# Reading an antibody interface with MPT63

Our starting design is an antibody Fv modelled against MPT63, an immunogenic protein of Mycobacterium tuberculosis. Every structure and outcome here is a computational prediction, and none comes from an assay.

Target: AYPITGKLGSELTMTDTVGQVVLGWKVSDLKSSTAVIPGYPVAGQVWEATATVNAIRGSVTPAVSQFNARTADGINYRVLWQAAGPDTISGATIPQGEQSTGKIYFDVTGPSPTIVAMNNGMEDLLIWEP

Starting design: VH: QVQLQESGPGLVKPSETLSLTCTVSGFSISGYNTHWVRQAPGKGLEWLGVIWYNGSTDYNTPFTSRLTISVDTSKNQFSLKLSSVTAADTAVYYCARLDYDALEHWGQGTLVTVSS VL: EIVLTQSPDFQSVTPKEKVTITCRASQSVLDYLHWYQQKPDQSPKLLIKHASESLSGIPSRFSGSGSGTDFTLTINSLEAEDAATYYCQQSVIVLLTFGQGTKLEIK

Structure prediction before any mutation:
């Protein structure tokens, strides 16, 4: 049952809706960032985290768009999905047994986040907290 | 100013390889993801694939065996090759740059006709 | 694959009318739903991103709404220059998909 919750830096495992694909996500190093986001008019402070996706069973197309940075009282900041830059995590499909690592970025326009969550539009799936 | 422009032969024979180049200016291709989209005459838009900033590619399912997207950073160019073409591959081909999550910059498109 | 279904396929419209175009997704796309306008012999042009986000240089008569699976593009007082084909497109996953398009013509 979701959400699956763990500490920042731990790998959290999930399956697709039919149970055929198994993947792990690890998120660490949530912090403010000096990165430039071309094509996006930043309104607040850019923040970043490091994300790793591991294709445990089946091929995985990472749903990077589901990430939010979140404050303790529940304010969400949307990931700047496919943000430009050499360090940005790729949304490319990865074969079974492989993994991909890169940055995810957020435009933090209010209180500092302490949590990273993946949300599919209906519910939280994975939550990383301090 | 960000610009993308498609070029290549306008006529390709059936069974041969369609080869197109997207030449870009106003940005470095190594920092962005570039997509190819096509549109058959009178039809809607069809996404073909993407080359990611790190050189990885993803292709739409019907094209996985026939499509190759590549980059030449020294020329600031992206390329598309589509093998074993048929008349169904006749279309206007666009390259487009995705700015974080929307296709904000498009080339003007180039018509490729597959005919004997 | 996420399928986007637009309605209607075609609409003949009179200037000054309010026009509504819908896009339904086969699964949730959150707010990663974008609208494009394409005039004959031109490249698509981004009108609305993230379901409802206004863009510089786009007339204020264009607006978008919705989230999840049901989305609407509204043209609040149609102008003759708005005759075009309109597409919705999702970017919630890397396999991008477009709706089949909605063609607007002026009566």
């Amino acid at each position: 049952a979701y959400p699956i919750t763990g500490k920042l830096g731990s790998e959290l495992t999930m399956t697709d809706t039919v149970g055929q694909v198994v993947l792990g996500w690890k998120v660490s190093d949530l912090k403010s960032s000096t990165a430039v986001i071309p094509g996006y008019p930043v309104a607040g402070q850019v923040w970043e985290a490091t994300a790793t996706v591991n294709a445990i069973r089946g091929s995985v197309t990472p749903a990077v768009s589901q990430f939010n940075a979140r404050t303790a009282d529940g304010i969400n900041y949307r990931v700047l999905w496919q943000a430009a830059g050499p360090d940005t995590i790729s949304g490319a499909t990865i074969p079974q047994g492989e993994q991909s690592t890169g940055k995810i970025y957020f435009d933090v326009t209010g209180p500092s986040p302490t949590i990273v969550a993946m949300n599919n539009g209906m519910e939280d799936l994975l939550i990383w907290e301090p | 100013q960000v610009q993308l422009q498609e070029s290549g032969p306008g006529l390709v024979k059936p069974s041969e390889t369609l080869s197109l180049t997207c030449t870009v200016s106003g940005f470095s291709i190594s920092g962005y993801n570039t997509h190819w989209v096509r549109q058959a005459p009178g039809k809607g838009l069809e996404w073909l694939g993407v080359i990611w900033y790190n050189g990885s590619t993803d292709y739409n399912t019907p094209f996985t065996s026939r499509l190759t997207i590549s980059v030449d950073t020294s020329k600031n160019q992206f390329s598309l090759k589509l093998s074993s073409v048929t008349a169904a591959d006749t279309a206007v081909y666009y390259c487009a740059r995705l700015d974080y999550d929307a296709l904000e910059h498009w080339g003007q498109g180039t018509l490729v006709t597959v005919s004997s | 694959e996420i399928v986007l279904t637009q309605s209607p396929d075609f609409q003949s419209v009179t200037p000054k009318e309010k026009v509504t175009i819908t896009c339904r997704a086969s699964q949730s796309v959150l707010d990663y739903l974008h609208w494009y306008q394409q005039k004959p012999d031109q490249s698509p042009k981004l009108l609305i991103k993230h379901a409802s986000e206004s863009l510089s240089g786009i007339p204020s008569r264009f607006s978008g709404s919705g989230s999840g699976t049901d989305f609407t593009l509204t043209i609040n007082s149609l102008e003759a220059e708005d005759a075009a084909t309109y597409y919705c497109q999702q970017s919630v996953i890397v396999l991008l998909t477009f709706g089949q398009g909605t063609k607007l013509e002026i009566k």

Numbering is sequential along each chain. The heavy chain covers target loops: CDR-H2 lies along P86 to T93, while CDR-H1 and CDR-H3 reach P38 and Y40. Light-chain D31 forms a salt bridge with target R78, and light-chain Y32 rests against target S65 and W81.

Each round mutates the baseline, the best design so far. Mutations carry forward only when they improve on it.

## CDR-H2 and the surrounding loops

Q: How would you classify heavy-chain W52Y and D58M with light-chain V94Q: affinity-enhancing, affinity-reducing or neutral?

A: Affinity-reducing, by prediction. Methionine cannot replace the aspartate's hydrogen bonds to target T93. Heavy-chain Y52 leaves target G91 and A92 for A84, and light-chain Q94 moves from target T61 to W81. The whole pose shifts, making blame hard to assign.

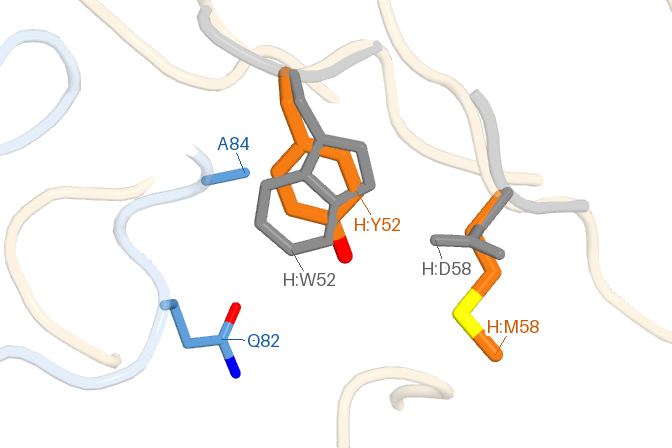
Heavy-chain W52Y and D58M near target Q82 and A84, with the old binder overlaid on the new pose, old side chains gray, new ones orange and target residues blue. Only one of the repeated predictions is pictured each time, with dashes for its possible hydrogen bonds; only those that persist from model to model count as bonds in the text.

Q: Does binding get worse or better with heavy-chain N54Y and Y100T plus light-chain V92L?

A: Worse, the model predicts. Heavy-chain Y100 lay against target Y40, and threonine offers less surface. But the variant cannot be placed reliably, so we have no new contacts to compare.

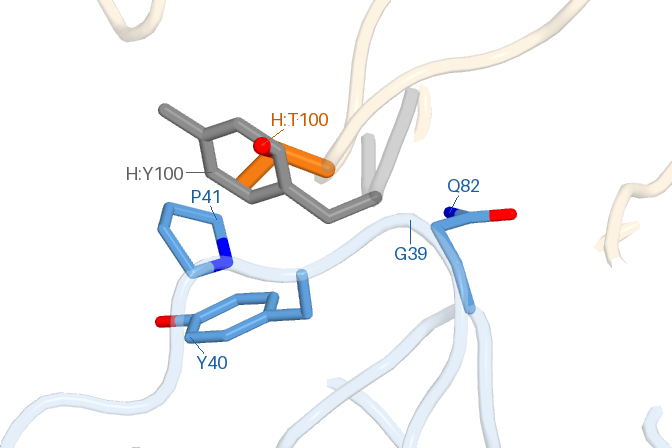
Heavy-chain Y100T near target Y40 and P41, with the old binder overlaid on the new pose.

Q: Imagine the baseline with heavy-chain G31R and D101L and light-chain L30Q and V92S. How would affinity compare?

A: Predicted affinity is roughly unchanged. Light-chain Q30 adds a hydrogen bond to target S65, while heavy-chain D58 loses one to target T93. Light-chain S92 keeps valine's bond to target S65, which uses the binder's backbone.

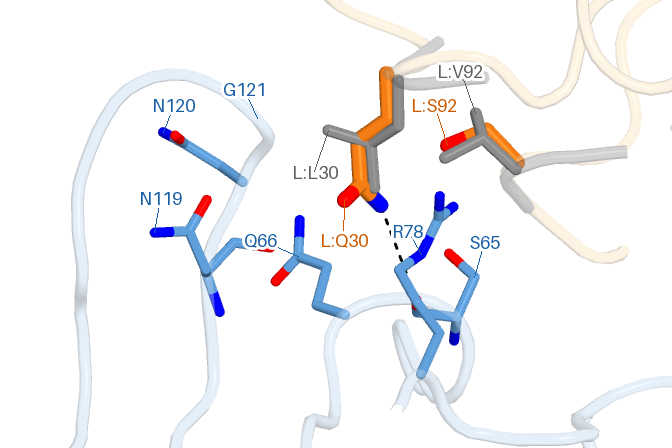
Light-chain L30Q and V92S near target S65, N120 and G121.

Q: How would you classify heavy-chain W52Y and D58E with light-chain V94I?

A: Neutral, as computed. Both heavy-chain positions loosen their hold on target G91 to T93, while light-chain I94 moves from target T61 to G91. Similar heavy-chain losses occur in the first round, so they alone probably do not explain that setback.

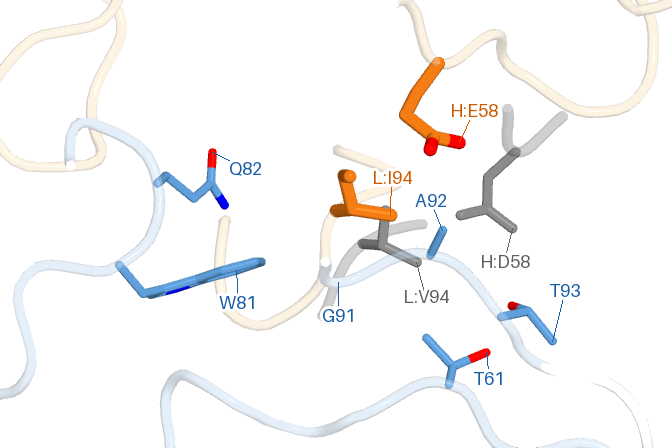
Light-chain V94I and heavy-chain D58E near target T61, G91 and A92.

Q: Is binding worse or better with heavy-chain S56F and light-chain S28A and I93V?

A: Far worse, by prediction. The original residues only graze the target, and the variant finds no dependable pose. Phenylalanine may be awkward beside target A92, but the contacts cannot tell us.

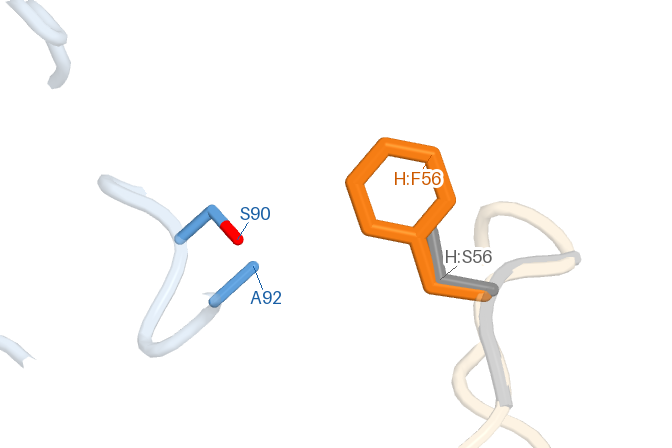
Heavy-chain S56F near target S90 and A92, with the old binder overlaid on the new pose.

Q: Picture heavy-chain W52S and N54S with light-chain H50D and V92S. Where does affinity land?

A: At a comparable predicted level. Neither heavy-chain serine holds the target, but light-chain D50 turns simple contact with target R78 into a salt bridge. The charge pairing may offset the missing tryptophan surface.

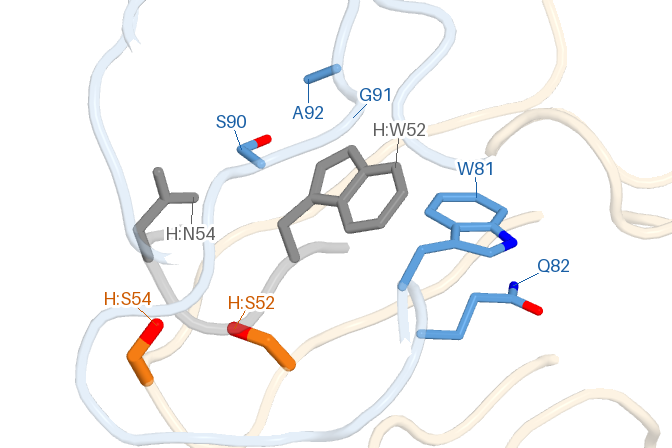
Heavy-chain W52S and N54S near target S90, G91 and A92.

Q: Do heavy-chain Y53S and light-chain Y32L and H50W enhance affinity, reduce it or leave it alone?

A: They probably reduce predicted affinity. Heavy-chain S53 bonds to target G85 but gives up the ring's packing against P86 and T88. Light-chain L32 only brushes target S65 and W81, and light-chain W50 leaves target R78 for Y40. Removing two aromatic faces is a plausible cost.

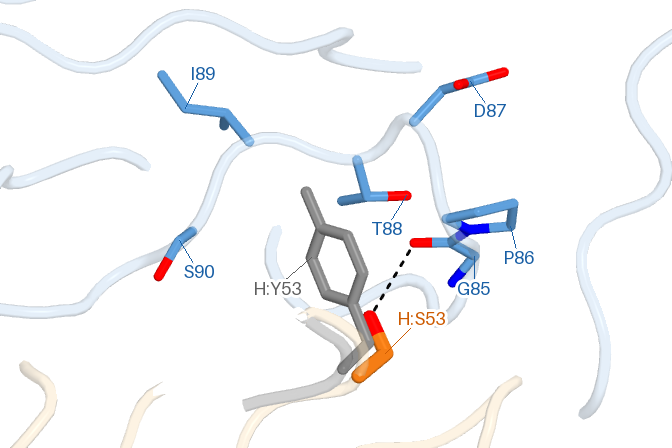
Heavy-chain Y53S near target G85, P86 and T88.

Q: Can you tell whether binding gets worse or better with heavy-chain D58Y and light-chain S28N?

A: Better, the model predicts, and this becomes the baseline. The tyrosine stays against target A92 and trades the bonds to T93 for one to S90. The asparagine, longer than serine, reaches the backbone of target N120. Either could supply the gain.

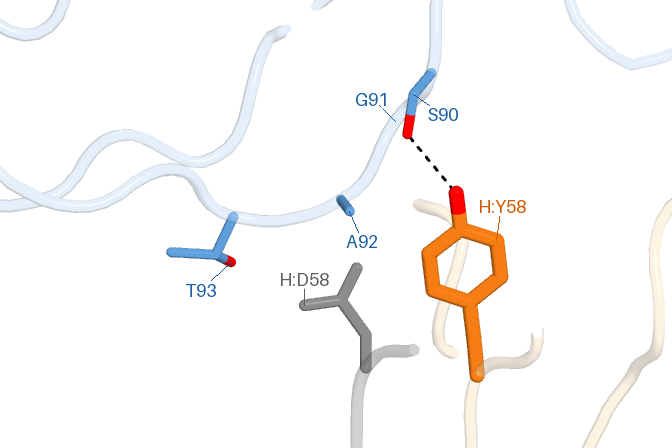
Heavy-chain D58Y near target S90, A92 and T93.

Q: Suppose we make heavy-chain G31N and Y58D and light-chain N28S. How does affinity compare?

A: It is predicted to be lower. The two reversions restore the bonds to target T93 but surrender those to S90 and N120, and heavy-chain N31 adds no firm contact. This supports the value of the previous pair.

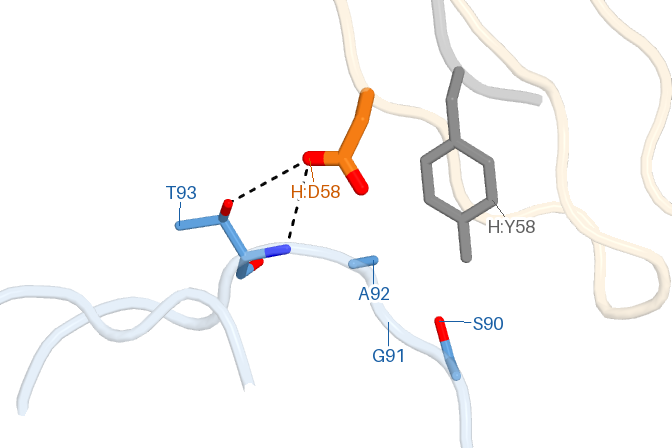
Heavy-chain Y58D near target S90, A92 and T93.

Q: Which class fits heavy-chain G31D and S56R with light-chain V94I?

A: Affinity-enhancing, as computed, so all three carry forward. Arginine spans a gap that serine could not, donating a hydrogen bond to the backbone of target T88. Heavy-chain D31 pairs backbone to backbone with target G39, and light-chain I94 retains valine's contacts with target W81 and G91. The new bonds may help, though none is tested alone.

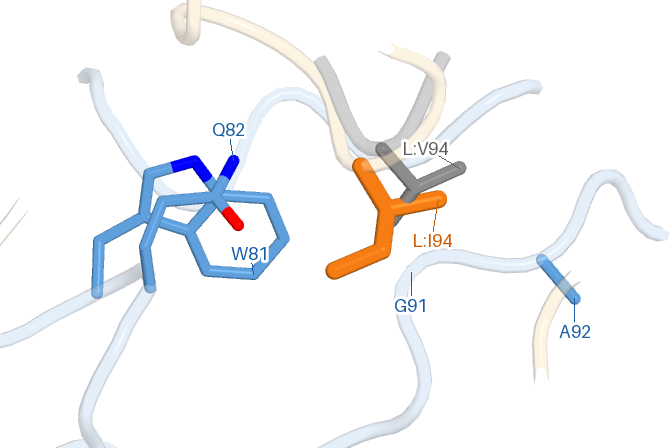
Light-chain V94I near target W81 and G91.

Q: Does binding improve or decline with heavy-chain R56T and Y58F plus light-chain V92S?

A: It is expected to decline. Threonine falls short of target T88. Phenylalanine still covers target A92 but, lacking a hydroxyl, loses the bonds to S90 and G91, suggesting that tyrosine offers more than a ring. Light-chain S92 also drops a backbone bond to target W81.

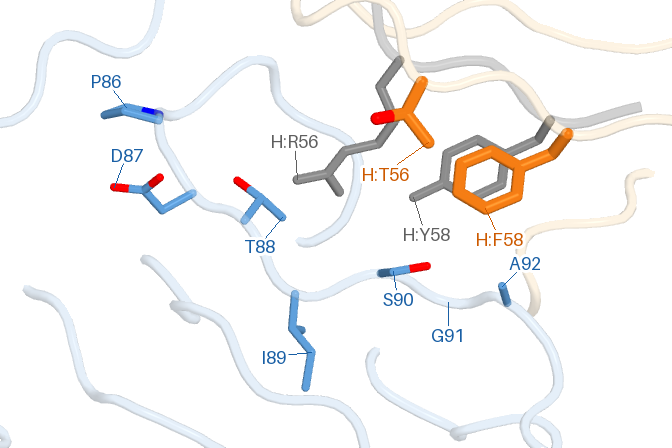
Heavy-chain Y58F and R56T near target T88, S90 and A92.

## CDR-H3, CDR-L3 and their neighbors

Q: Imagine changing only heavy-chain Y100I and D101L and light-chain I93Q. What happens to affinity?

A: Predicted affinity is far lower. Heavy-chain I100 still meets target Y40 but loses backbone bonds to G39 and A83, while light-chain Q93 preserves the old contacts. Heavy-chain L101 abandons a hydrogen bond with target Q82 to lean on W81. The third round tolerates this leucine, perhaps because the aspartate has no such bond there.

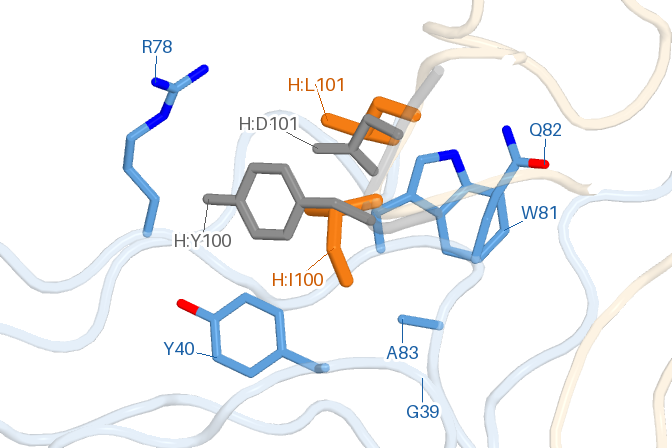
Heavy-chain Y100I and D101L near target Y40, W81 and Q82.

Q: How would you classify heavy-chain Y53L with light-chain H50W?

A: Neutral, by prediction. Leucine exchanges contacts with target P38, A84 and P86 for G85, while the broad tryptophan settles against target R78. Since light-chain H50W is tolerated here, suspicion in the seventh round shifts toward its two companions.

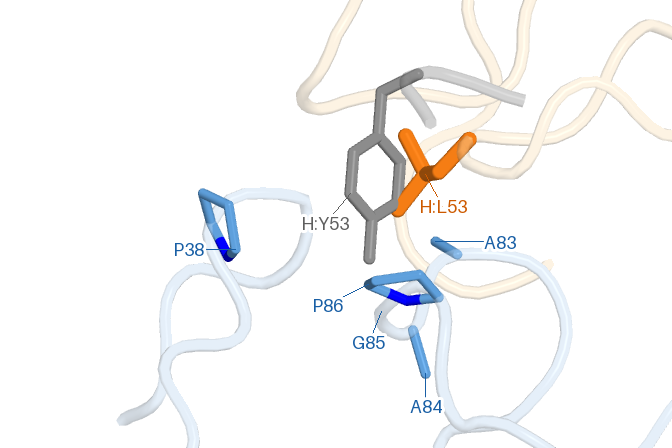
Heavy-chain Y53L near target P38, G85 and P86.

Q: Is binding worse or better with heavy-chain N54S and light-chain V92A and I94L?

A: Worse, as modelled. The serine gains contact with target P86, and the leucine keeps isoleucine's partners. However, light-chain A92 loses a backbone bond to target W81, and heavy-chain bonds to target A83, A84 and G91 disappear. Small shape changes may be unsettling neighboring loops.

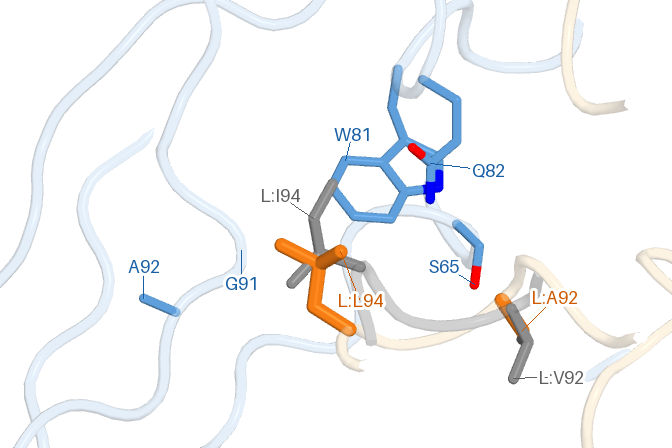
Light-chain I94L and V92A near target S65, W81 and G91.

Q: Picture heavy-chain Y100K with light-chain V92S, I93D and L96F. How does affinity compare?

A: Predicted affinity is higher, giving a new baseline. Lysine's long stem keeps contact with target Y40, although two backbone bonds go. Light-chain S92 hydrogen-bonds to target S65, light-chain D93 keeps the backbone bond to target Q82, and light-chain F96 presses against that glutamine, which leucine hardly reached. The ring may fill spare space, but credit belongs to the set.

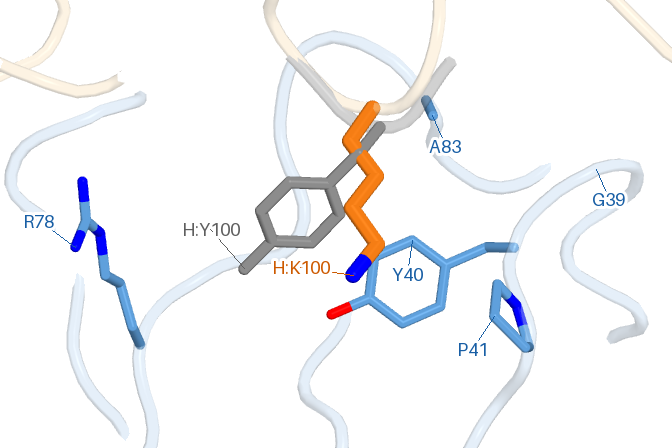
Heavy-chain Y100K near target G39, Y40 and P41.

Q: Which class fits heavy-chain K100E with light-chain D93S and L95P?

A: Strongly affinity-reducing, the model predicts. The glutamate reverses a charge yet gains contact with target G39 and P41. The serine loses the backbone bond to target Q82, and heavy-chain Y58 loses its bond to target S90. Proline makes no lasting contact, but its rigid backbone could distort CDR-L3.

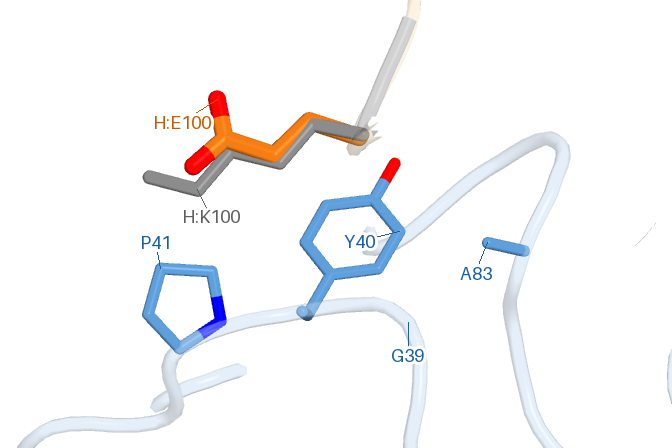
Heavy-chain K100E near target G39, Y40 and P41.

Q: Does binding get worse or better with heavy-chain N54S and E104G plus light-chain L95E?

A: Better, by prediction, and the mutations are kept. The serine loses asparagine's bond to target P86, and none of the new residues steadily touches the target. Light-chain S91 regains contact with target Q82, but the contacts leave this gain largely unexplained.

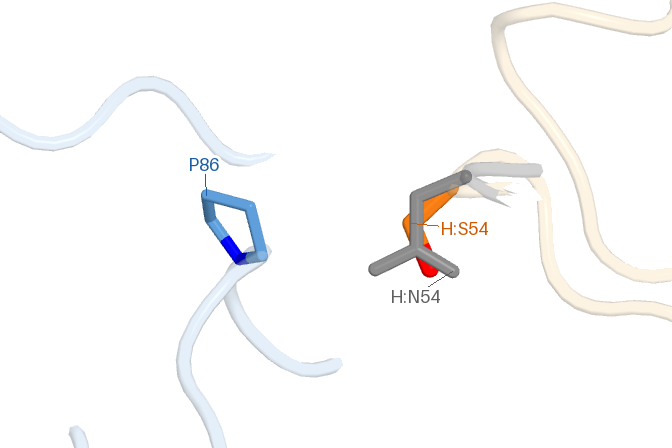
Heavy-chain N54S near target P86.

## The whole interface

That last variant is the best overall, with a confidently modelled interface and far better predicted binding than the start.

Final design: VH: QVQLQESGPGLVKPSETLSLTCTVSGFSISDYNTHWVRQAPGKGLEWLGVIWYSGRTYYNTPFTSRLTISVDTSKNQFSLKLSSVTAADTAVYYCARLDKDALGHWGQGTLVTVSS VL: EIVLTQSPDFQSVTPKEKVTITCRASQNVLDYLHWYQQKPDQSPKLLIKHASESLSGIPSRFSGSGSGTDFTLTINSLEAEDAATYYCQQSSDIEFTFGQGTKLEIK

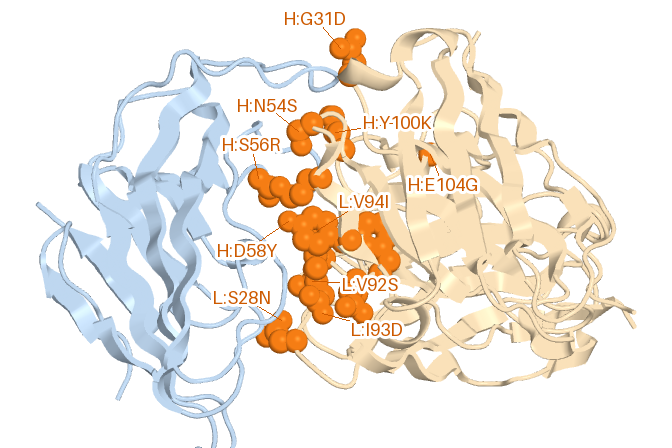
The final complex, with the target pale blue, the binder pale orange and side chains that differ from the start as orange spheres.

So what does MPT63 want? Along its P86 to A92 loop, the predictions favor side chains that combine reach with hydrogen bonding: arginine at heavy-chain 56 for exposed backbone, and tyrosine at heavy-chain 58 for target S90 and A92. Target Y40 accepts a tyrosine ring or a lysine stem at heavy-chain 100.

Around target S65, W81 and Q82, they favor intact CDR-L3 backbone bonds, supported by light-chain S92, hydrophobic I94, and aromatic Y32 and F96, with heavy-chain D101 as a polar partner. Acidic light-chain D31 pairs with target R78, and the amide of light-chain N28 reaches target N120.

The predictions discourage combinations containing phenylalanine at heavy-chain 56 or 58, threonine, isoleucine or glutamate at heavy-chain 100, leucine at light-chain 32, or proline at light-chain 95. Because these mutations all arrive in groups, treat each preference as an inference.